# Designing a minibinder against GreA

A leucine sits in a loop of the transcription elongation factor GreA from Katanobacteria, right after a proline and near a set of strands bearing aromatic side chains. This is the neighborhood explored here with a 66-residue minibinder. The GreA sequence used may represent just one domain of the protein.

Target sequence: MEDIKMLTPEGEKKLKEELSALKERRKVVMEKVKFARSLGDLSENDEYSSARDEQAFVDGKIKMIEATLKVAKVVKKDDGNKVVSLGCTVSIASNGDKTEFNLVGATEADPLNGKISCESPLGVALLAKKVGDRIDFEAPVGKVTYTILEVR

Starting binder: MSRRRTREEIRRELEELAAALERYGVRFPGRTMRLIVAVIEEQPPEEREANIAVLRRKLAEARRRQ

A model of the two together, with the target as the first chain:
């Protein structure tokens, strides 16, 4: 299951702008509901029913956009162009936890200091991948899926 | 030369070491213990045993602080 949503900076900006516009629209709809309530018998008030339906729609959209932004990882265009190769520092995530490794030659491997061999199973799985790619890796507790967050 | 350990024996030791290191608060900055032991498990035997020895030493040091 995916716990992180990847967005471009432009995509994040558009969502934030839409959220702001929806919040302003919510203010207008709330006044419509308030005004319609003042007109008397709510059971036959089409204006009230219509305003309440619009309120539910706007609130639902706001909630959905806020949820997306909460889990979003913004990926810059330059980061998305870089490919994992020997000498890179790679950040990966699983279950919301971030881990960073230097990808090095086999003779330089030192997992306790974050240096993994490009010839190791994890290193081989990371080679030629880009930001946003997923890899599967066999761990003692079973297969785990990692997402590449950053390549430097 | 010691007897070669089976894959299951090595996995169990690494799991036990990981749990103990976490319990005593040993951390590796920017890395999860689970991924570290997974990488160590896949190393050639000589490198793997050297890194297990390092983990045992770190655990012993952490226990002395208790």

All structures here are computed, and every statement about binding is a prediction drawn from a modeled interface, not a measurement. The starting binder has no reliable placement on the target. Mutations are always in the binder, and each variant is built from and compared with the working design, the best one so far.

## The binder's loop and second helix

With E41D, predicted binding is unchanged. The mutation shortens an acidic side chain in the binder's second helix while keeping its charge. Neither version docks convincingly, so there are no contacts to compare, and the starting sequence remains the working design.

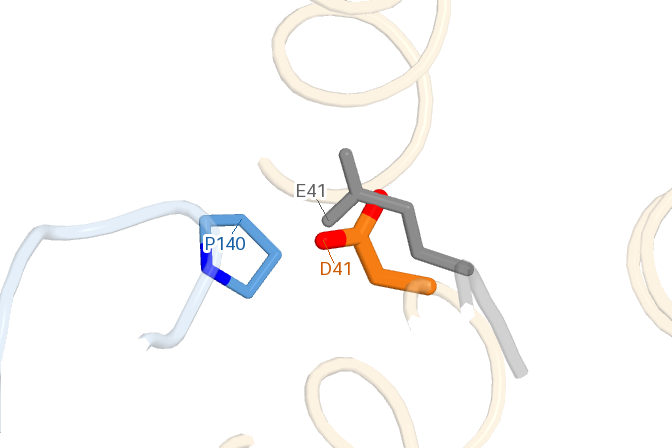
E41D is shown near target Pro140, with the old side chain in gray, the new one in orange and target residues in blue. These views use one predicted model apiece and draw its polar contacts as dashes; the description keeps to bonds found in a majority of the models.

R31L is predicted to strengthen binding. The binder now has a credible pose, with its loop residue Leu31 resting against target Phe101, Pro111 and Gly114. These neighbors offer an aromatic ring, a proline ring and backbone, so a compact hydrophobic group plausibly suits them better than a long, charged arginine. This variant becomes the working design.

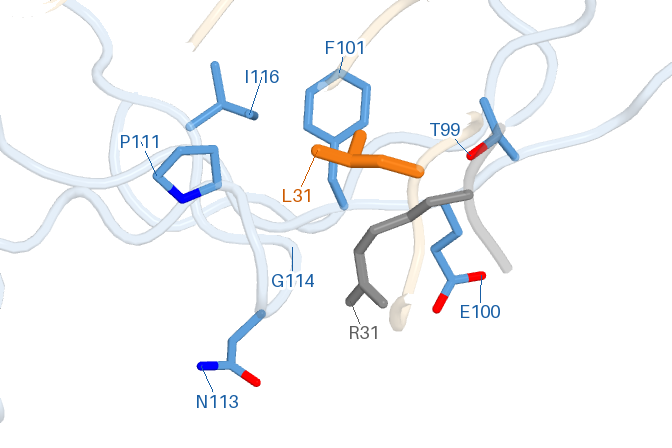
R31L is shown with target Thr99, Phe101, Pro111, Gly114 and neighboring residues.

R11Y/A38H/E41V/Q43E is expected to enhance affinity. In the second helix, His38 keeps alanine's contacts with target Phe137 and Ala139, reaches Val144 and forms a hydrogen bond to Tyr146. An imidazole can both pack and hydrogen-bond, which fits a nonpolar patch bordered by a hydroxyl. Binder Tyr11 lies against target Pro140, and binder Glu43 against target Pro111, as their predecessors did. Binder Glu41 only grazed Pro140, and Val41 has no persistent partner.

Elsewhere, binder Arg7 gains a hydrogen bond to the backbone of target Glu138, and binder Leu35 meets target Phe101. Binder Leu31 trades Phe101 and Pro111 for target Leu112, while binder Pro29 leaves target Asn113. The gain cannot be assigned to any one mutation, and all four are carried forward.

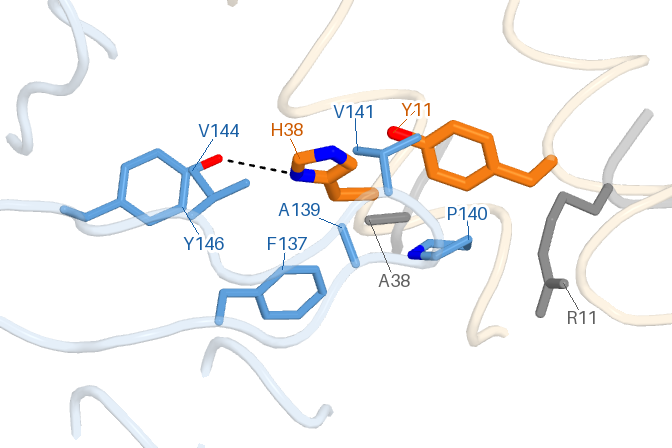
A38H and R11Y are shown with target Phe137, Ala139, Pro140, Val141, Val144 and Tyr146.

## The first helix and its neighbors

Y11Q is predicted to weaken binding. Glutamine still touches target Pro140, but the hydrogen bonds from binder Arg7 to the target's Glu138 backbone and from the binder's Gly30 backbone to target Thr99 disappear. Aromatic rings stack well on proline, so tyrosine may steady the first helix in a way that a flexible amide does not. Tyr11 stays.

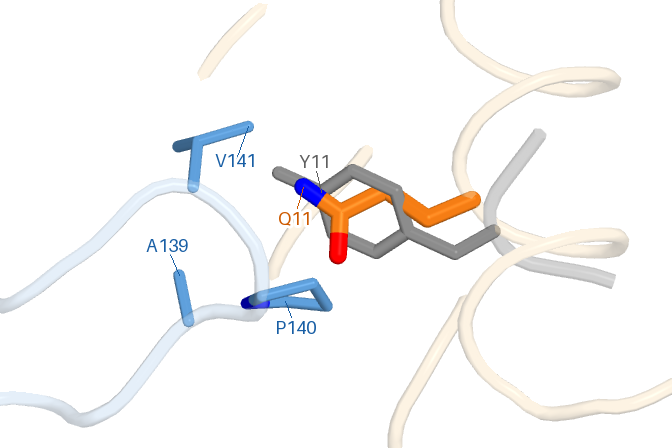
Y11Q is shown beside target Ala139, Pro140 and Val141.

Predicted binding is greatly reduced for Y11R/L31G/T32G/H38L, and the binder no longer has a dependable pose. The glycines remove the side chains that met target Leu112 and Gly114 (from Leu31) and Asp97 (from Thr32), and may also loosen the loop. Leucine cannot reproduce the hydrogen bond from His38 to target Tyr146, and the ring against target Pro140 is gone. Any of these could contribute, and the variant is set aside.

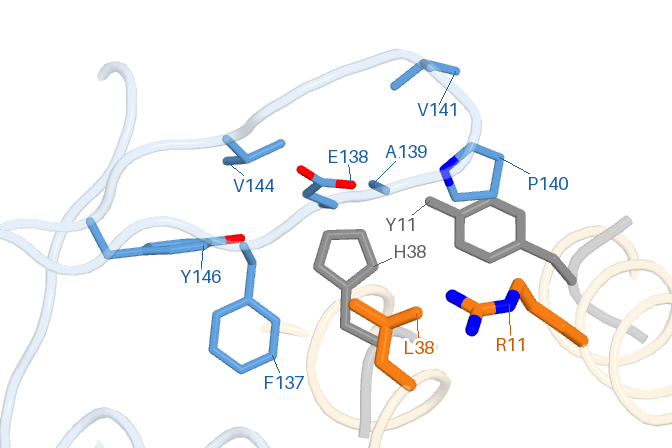
H38L and Y11R are shown with target Phe137, Pro140, Val144, Tyr146 and nearby residues.

R7Y/Y11F/L35E/E42R is expected to reduce affinity sharply. No convincing complex emerges. In the working design, binder Leu35 lies against target Thr99, Phe101 and Tyr146, a largely nonpolar setting where a carboxylate would probably be costly. The variant also replaces the arginine that bonds to target Glu138, removes the hydroxyl from the ring beside target Pro140 and reverses the charge next to target Pro121. These effects cannot be separated, and none of the mutations is kept.

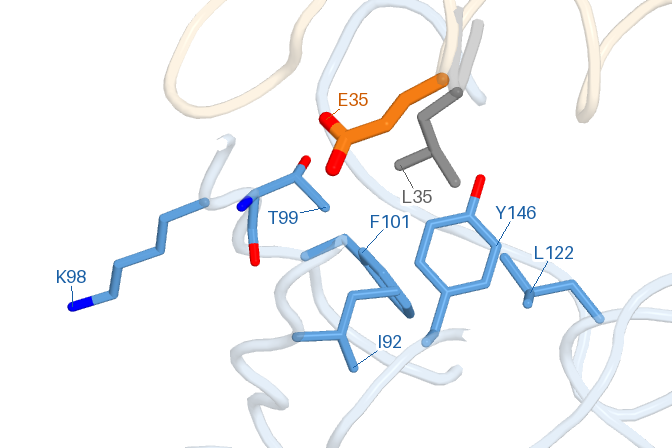
L35E, laid onto the earlier design's pose, is shown among target Ile92, Thr99, Phe101, Leu122 and Tyr146.

## The Pro121 edge and the Leu112 loop

For E42K, predicted binding is much reduced. Binder Glu42 sits against target Pro121, and putting lysine there is enough to lose a well-defined pose. The charge reversal is a likely cause, although the glutamate has no salt bridge that would explain the sensitivity. The working design keeps Glu42.

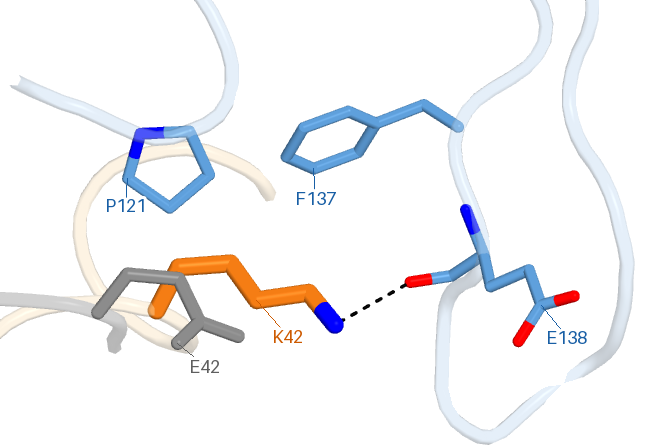
E42K is shown with target Pro121, Phe137 and Glu138.

F28Y is predicted to weaken binding substantially. Both rings contact target Leu112 from the binder's loop, so the contacts do not account for the drop. One possibility is that the added hydroxyl has no room or no polar partner in this hydrophobic spot. Phe28 is retained.

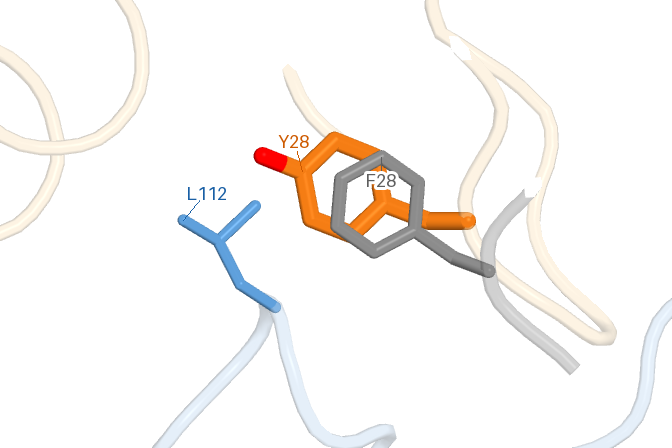
F28Y is shown next to target Leu112.

Y11R/L31M/H38E/N51H is expected to reduce affinity. Binder Arg11 still reaches target Pro140, and Met31 keeps target Gly114 while exchanging Leu112 for Phe101. Binder Glu38 preserves the hydrogen bond to target Tyr146 but gives up histidine's packing on Phe137, Ala139 and Val144. In the third helix, His51 adds target Pro111 to the Leu112 contact that asparagine made.

The hydrogen bonds from binder Arg7 and Gly30 are lost, as they were with Y11Q. This recurrence suggests that Tyr11 helps hold the pose, though the other mutations may share in the decline. The working design stands.

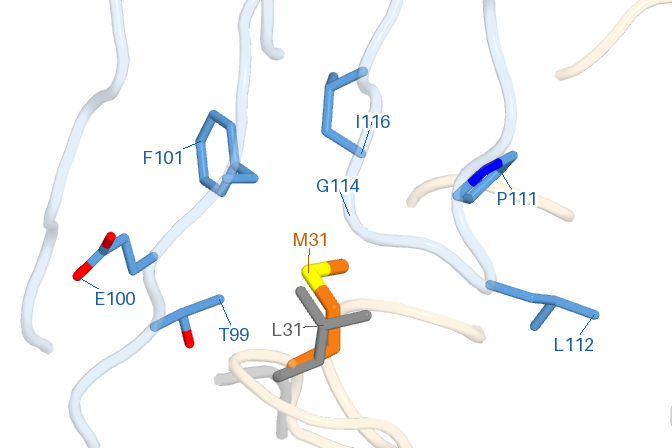
L31M is shown with target Phe101, Pro111, Leu112, Gly114 and surrounding residues.

F28L/L31F/I40E/N51D is predicted to weaken binding severely. All four original binder residues touch target Leu112, and the variant has no settled placement. Reshaping two hydrophobic side chains while bringing two negative charges up to a leucine probably spoils the pocket around it. The individual costs are unknown, and the variant is dropped.

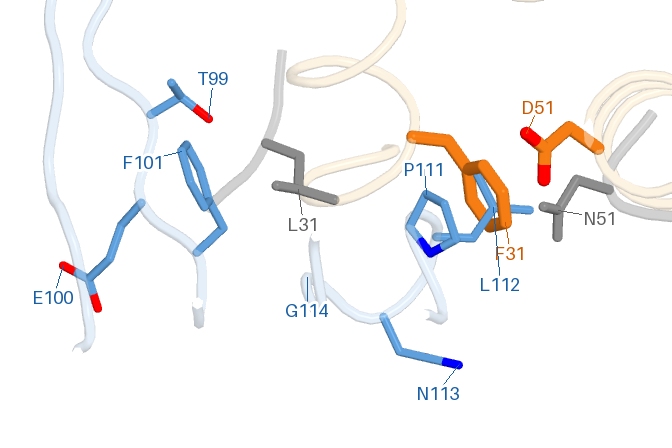
L31F and N51D, laid onto the earlier design's pose, are shown around target Pro111, Leu112, Asn113 and Gly114.

With E42D, predicted binding is greatly improved. Aspartate keeps both the negative charge and the contact with target Pro121, and binder Glu8 now also touches target Pro140. The shorter side chain may let the second helix sit more snugly, but so small a change in contacts does not fully explain so large a gain. Asp42 enters the working design.

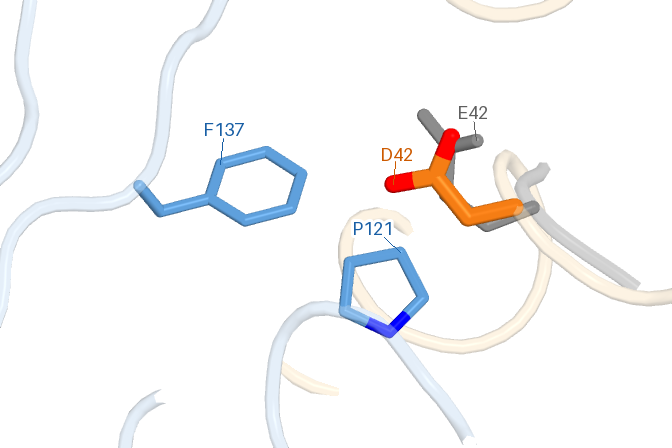
E42D is shown beside target Pro121 and Phe137.

## The strand face and adjoining loops

H38W is expected to reduce affinity. The indole keeps target Phe137 and Val144 and spreads onto Ala139, Pro140 and Val141, but loses histidine's packing and hydrogen bond with Tyr146. Binder Leu31 gains target Phe101, binder Leu35 gains target Leu122, and binder Arg34 forms a salt bridge with target Asp97.

Meanwhile the first helix loses contacts: Arg7 with target Glu138, Glu8 with target Pro140 and Tyr11 with target Ala139. The larger ring appears to crowd that helix away, so the new contacts come at too high a price. His38 stays.

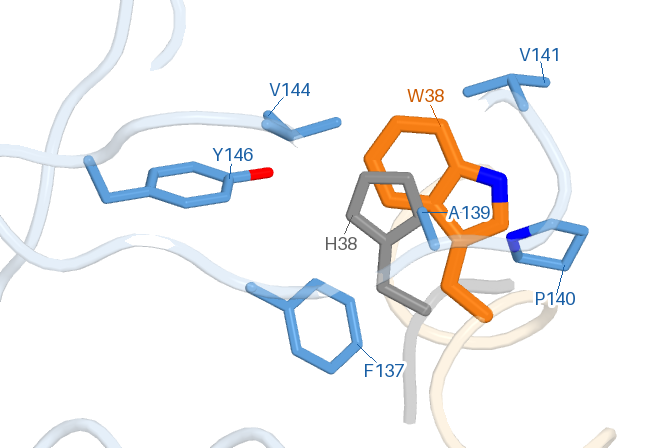
H38W is shown with target Phe137, Ala139, Pro140, Val141, Val144 and Tyr146.

Predicted binding is strongly reduced for R7L/Y11W/L31Y/R34K, which cannot be placed reliably on the target. Leucine lacks the donor groups with which Arg7 reaches the backbone of target Glu138, and lysine may not reproduce the hydrogen bond from Arg34 to target Ser94. Larger rings also replace Tyr11, at target Ala139 and Pro140, and Leu31, at target Leu112 and Gly114. Lost polar contacts and crowding are both plausible causes, and the working design is unchanged.

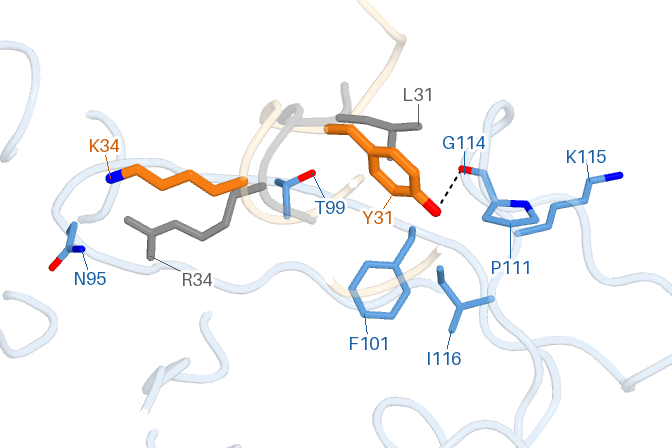
L31Y and R34K are shown with target Asn95, Thr99, Phe101, Pro111, Gly114 and nearby residues.

R7M/E8D/I36Y/N51P is expected to reduce affinity by a wide margin. Here too a defined pose is lacking. The first two mutations alter the binder's contacts with target Glu138 and Pro140, while the other two replace residues that touch target Leu112. Tyrosine may be too bulky at position 36, and proline could distort the third helix, but neither is tested alone. Nothing is carried forward.

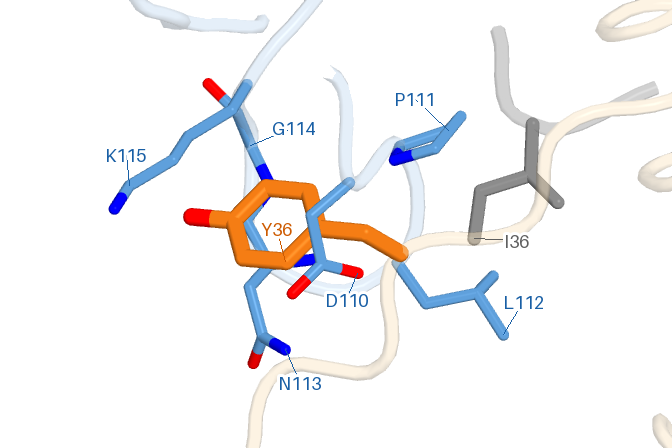
I36Y, laid onto the earlier design's pose, is shown beside the target stretch from Asp110 to Lys115, including Leu112.

## Around Pro111 and Pro121

N51H leaves predicted binding essentially unchanged. Histidine keeps asparagine's contact with target Leu112 and adds Pro111, to no clear benefit. Its neutrality here suggests that the decline in Y11R/L31M/H38E/N51H came from the other mutations, although the background has since changed at position 42. Asn51 remains.

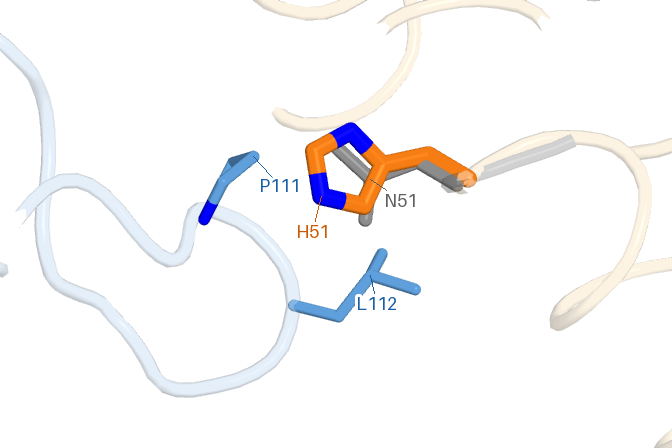
N51H is shown with target Pro111 and Leu112.

V39R is predicted to weaken binding drastically. Binder Val39 nestles against target Pro111 and Ile116, whereas the arginine variant finds no reliable pose. A long, charged side chain probably neither fits nor stays solvated where a small hydrophobic one sits, so Val39 is kept.

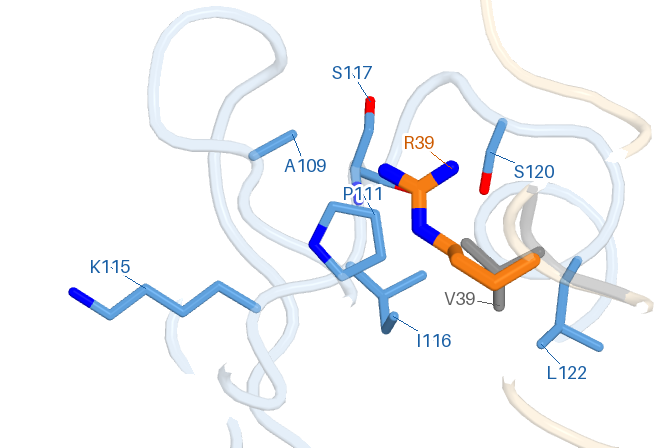
V39R, laid onto the earlier design's pose, is shown among target Pro111, Ile116, Ser117, Ser120 and Leu122.

For D42S, predicted binding is markedly reduced. Serine still touches target Pro121, and binder Tyr11 gains target Val141. However, binder Arg7 and Arg34 lose their hydrogen bonds to target Glu138 and Ser94, and binder His38 no longer packs against target Tyr146. Shortness alone is apparently not enough. Together with the glutamate and lysine results, this suggests that the position favors a side chain that is both short and acidic, and Asp42 stays.

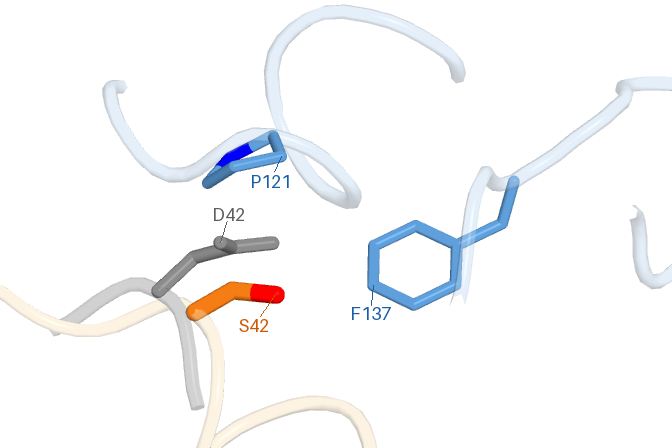
D42S is shown beside target Pro121 and Phe137.

## The resulting complex

The best design overall carries R11Y/R31L/A38H/E41V/E42D/Q43E. It has a confidently modeled interface and is predicted to bind far more strongly than the starting sequence.

Final binder: MSRRRTREEIYRELEELAAALERYGVRFPGLTMRLIVHVIVDEPPEEREANIAVLRRKLAEARRRQ

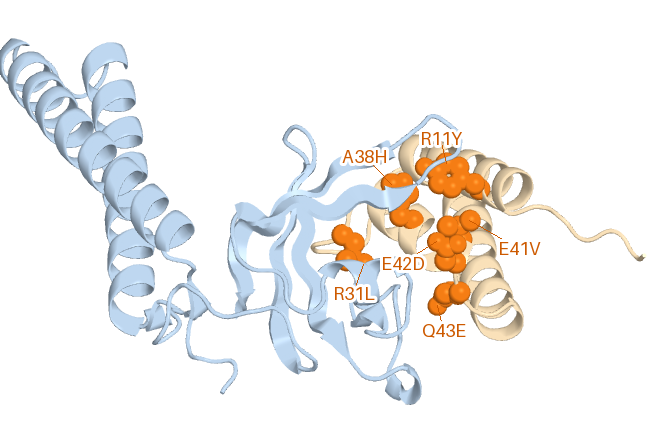
The whole final complex is shown with the target in pale blue, the binder in pale orange and the side chains that differ from the start as orange spheres.

## What GreA wants from a binder

The predictions favor a mostly hydrophobic pocket around target Leu112, built here from binder Phe28, Leu31, Ile36, Val54 and Leu55, with position 51 accepting asparagine or histidine. Beside it, they favor compact nonpolar side chains: binder Leu35 on target Thr99 and Phe101, and binder Val39 on target Pro111 and Ile116. The binder's Gly30 backbone ties the loop to the target strand through hydrogen bonds with Thr99 and Glu100.

Across the rest of the site, the models prefer histidine at binder position 38, where it packs on target Phe137 and Val144 and hydrogen-bonds to Tyr146. They also prefer tyrosine at 11, against target Pro140, and aspartate at 42, against target Pro121. Binder Arg7 and Arg34 supply hydrogen bonds to the target's Glu138 backbone and Ser94, though neither is mutated alone.

The single mutations argue against arginine at 31 or 39, a hydroxyl on the ring at 28, glutamine at 11, tryptophan at 38, and lysine or serine at 42. Extra contacts do not by themselves improve predicted binding. The models favor side chains that fit their own patch while leaving the hydrogen bonds elsewhere intact.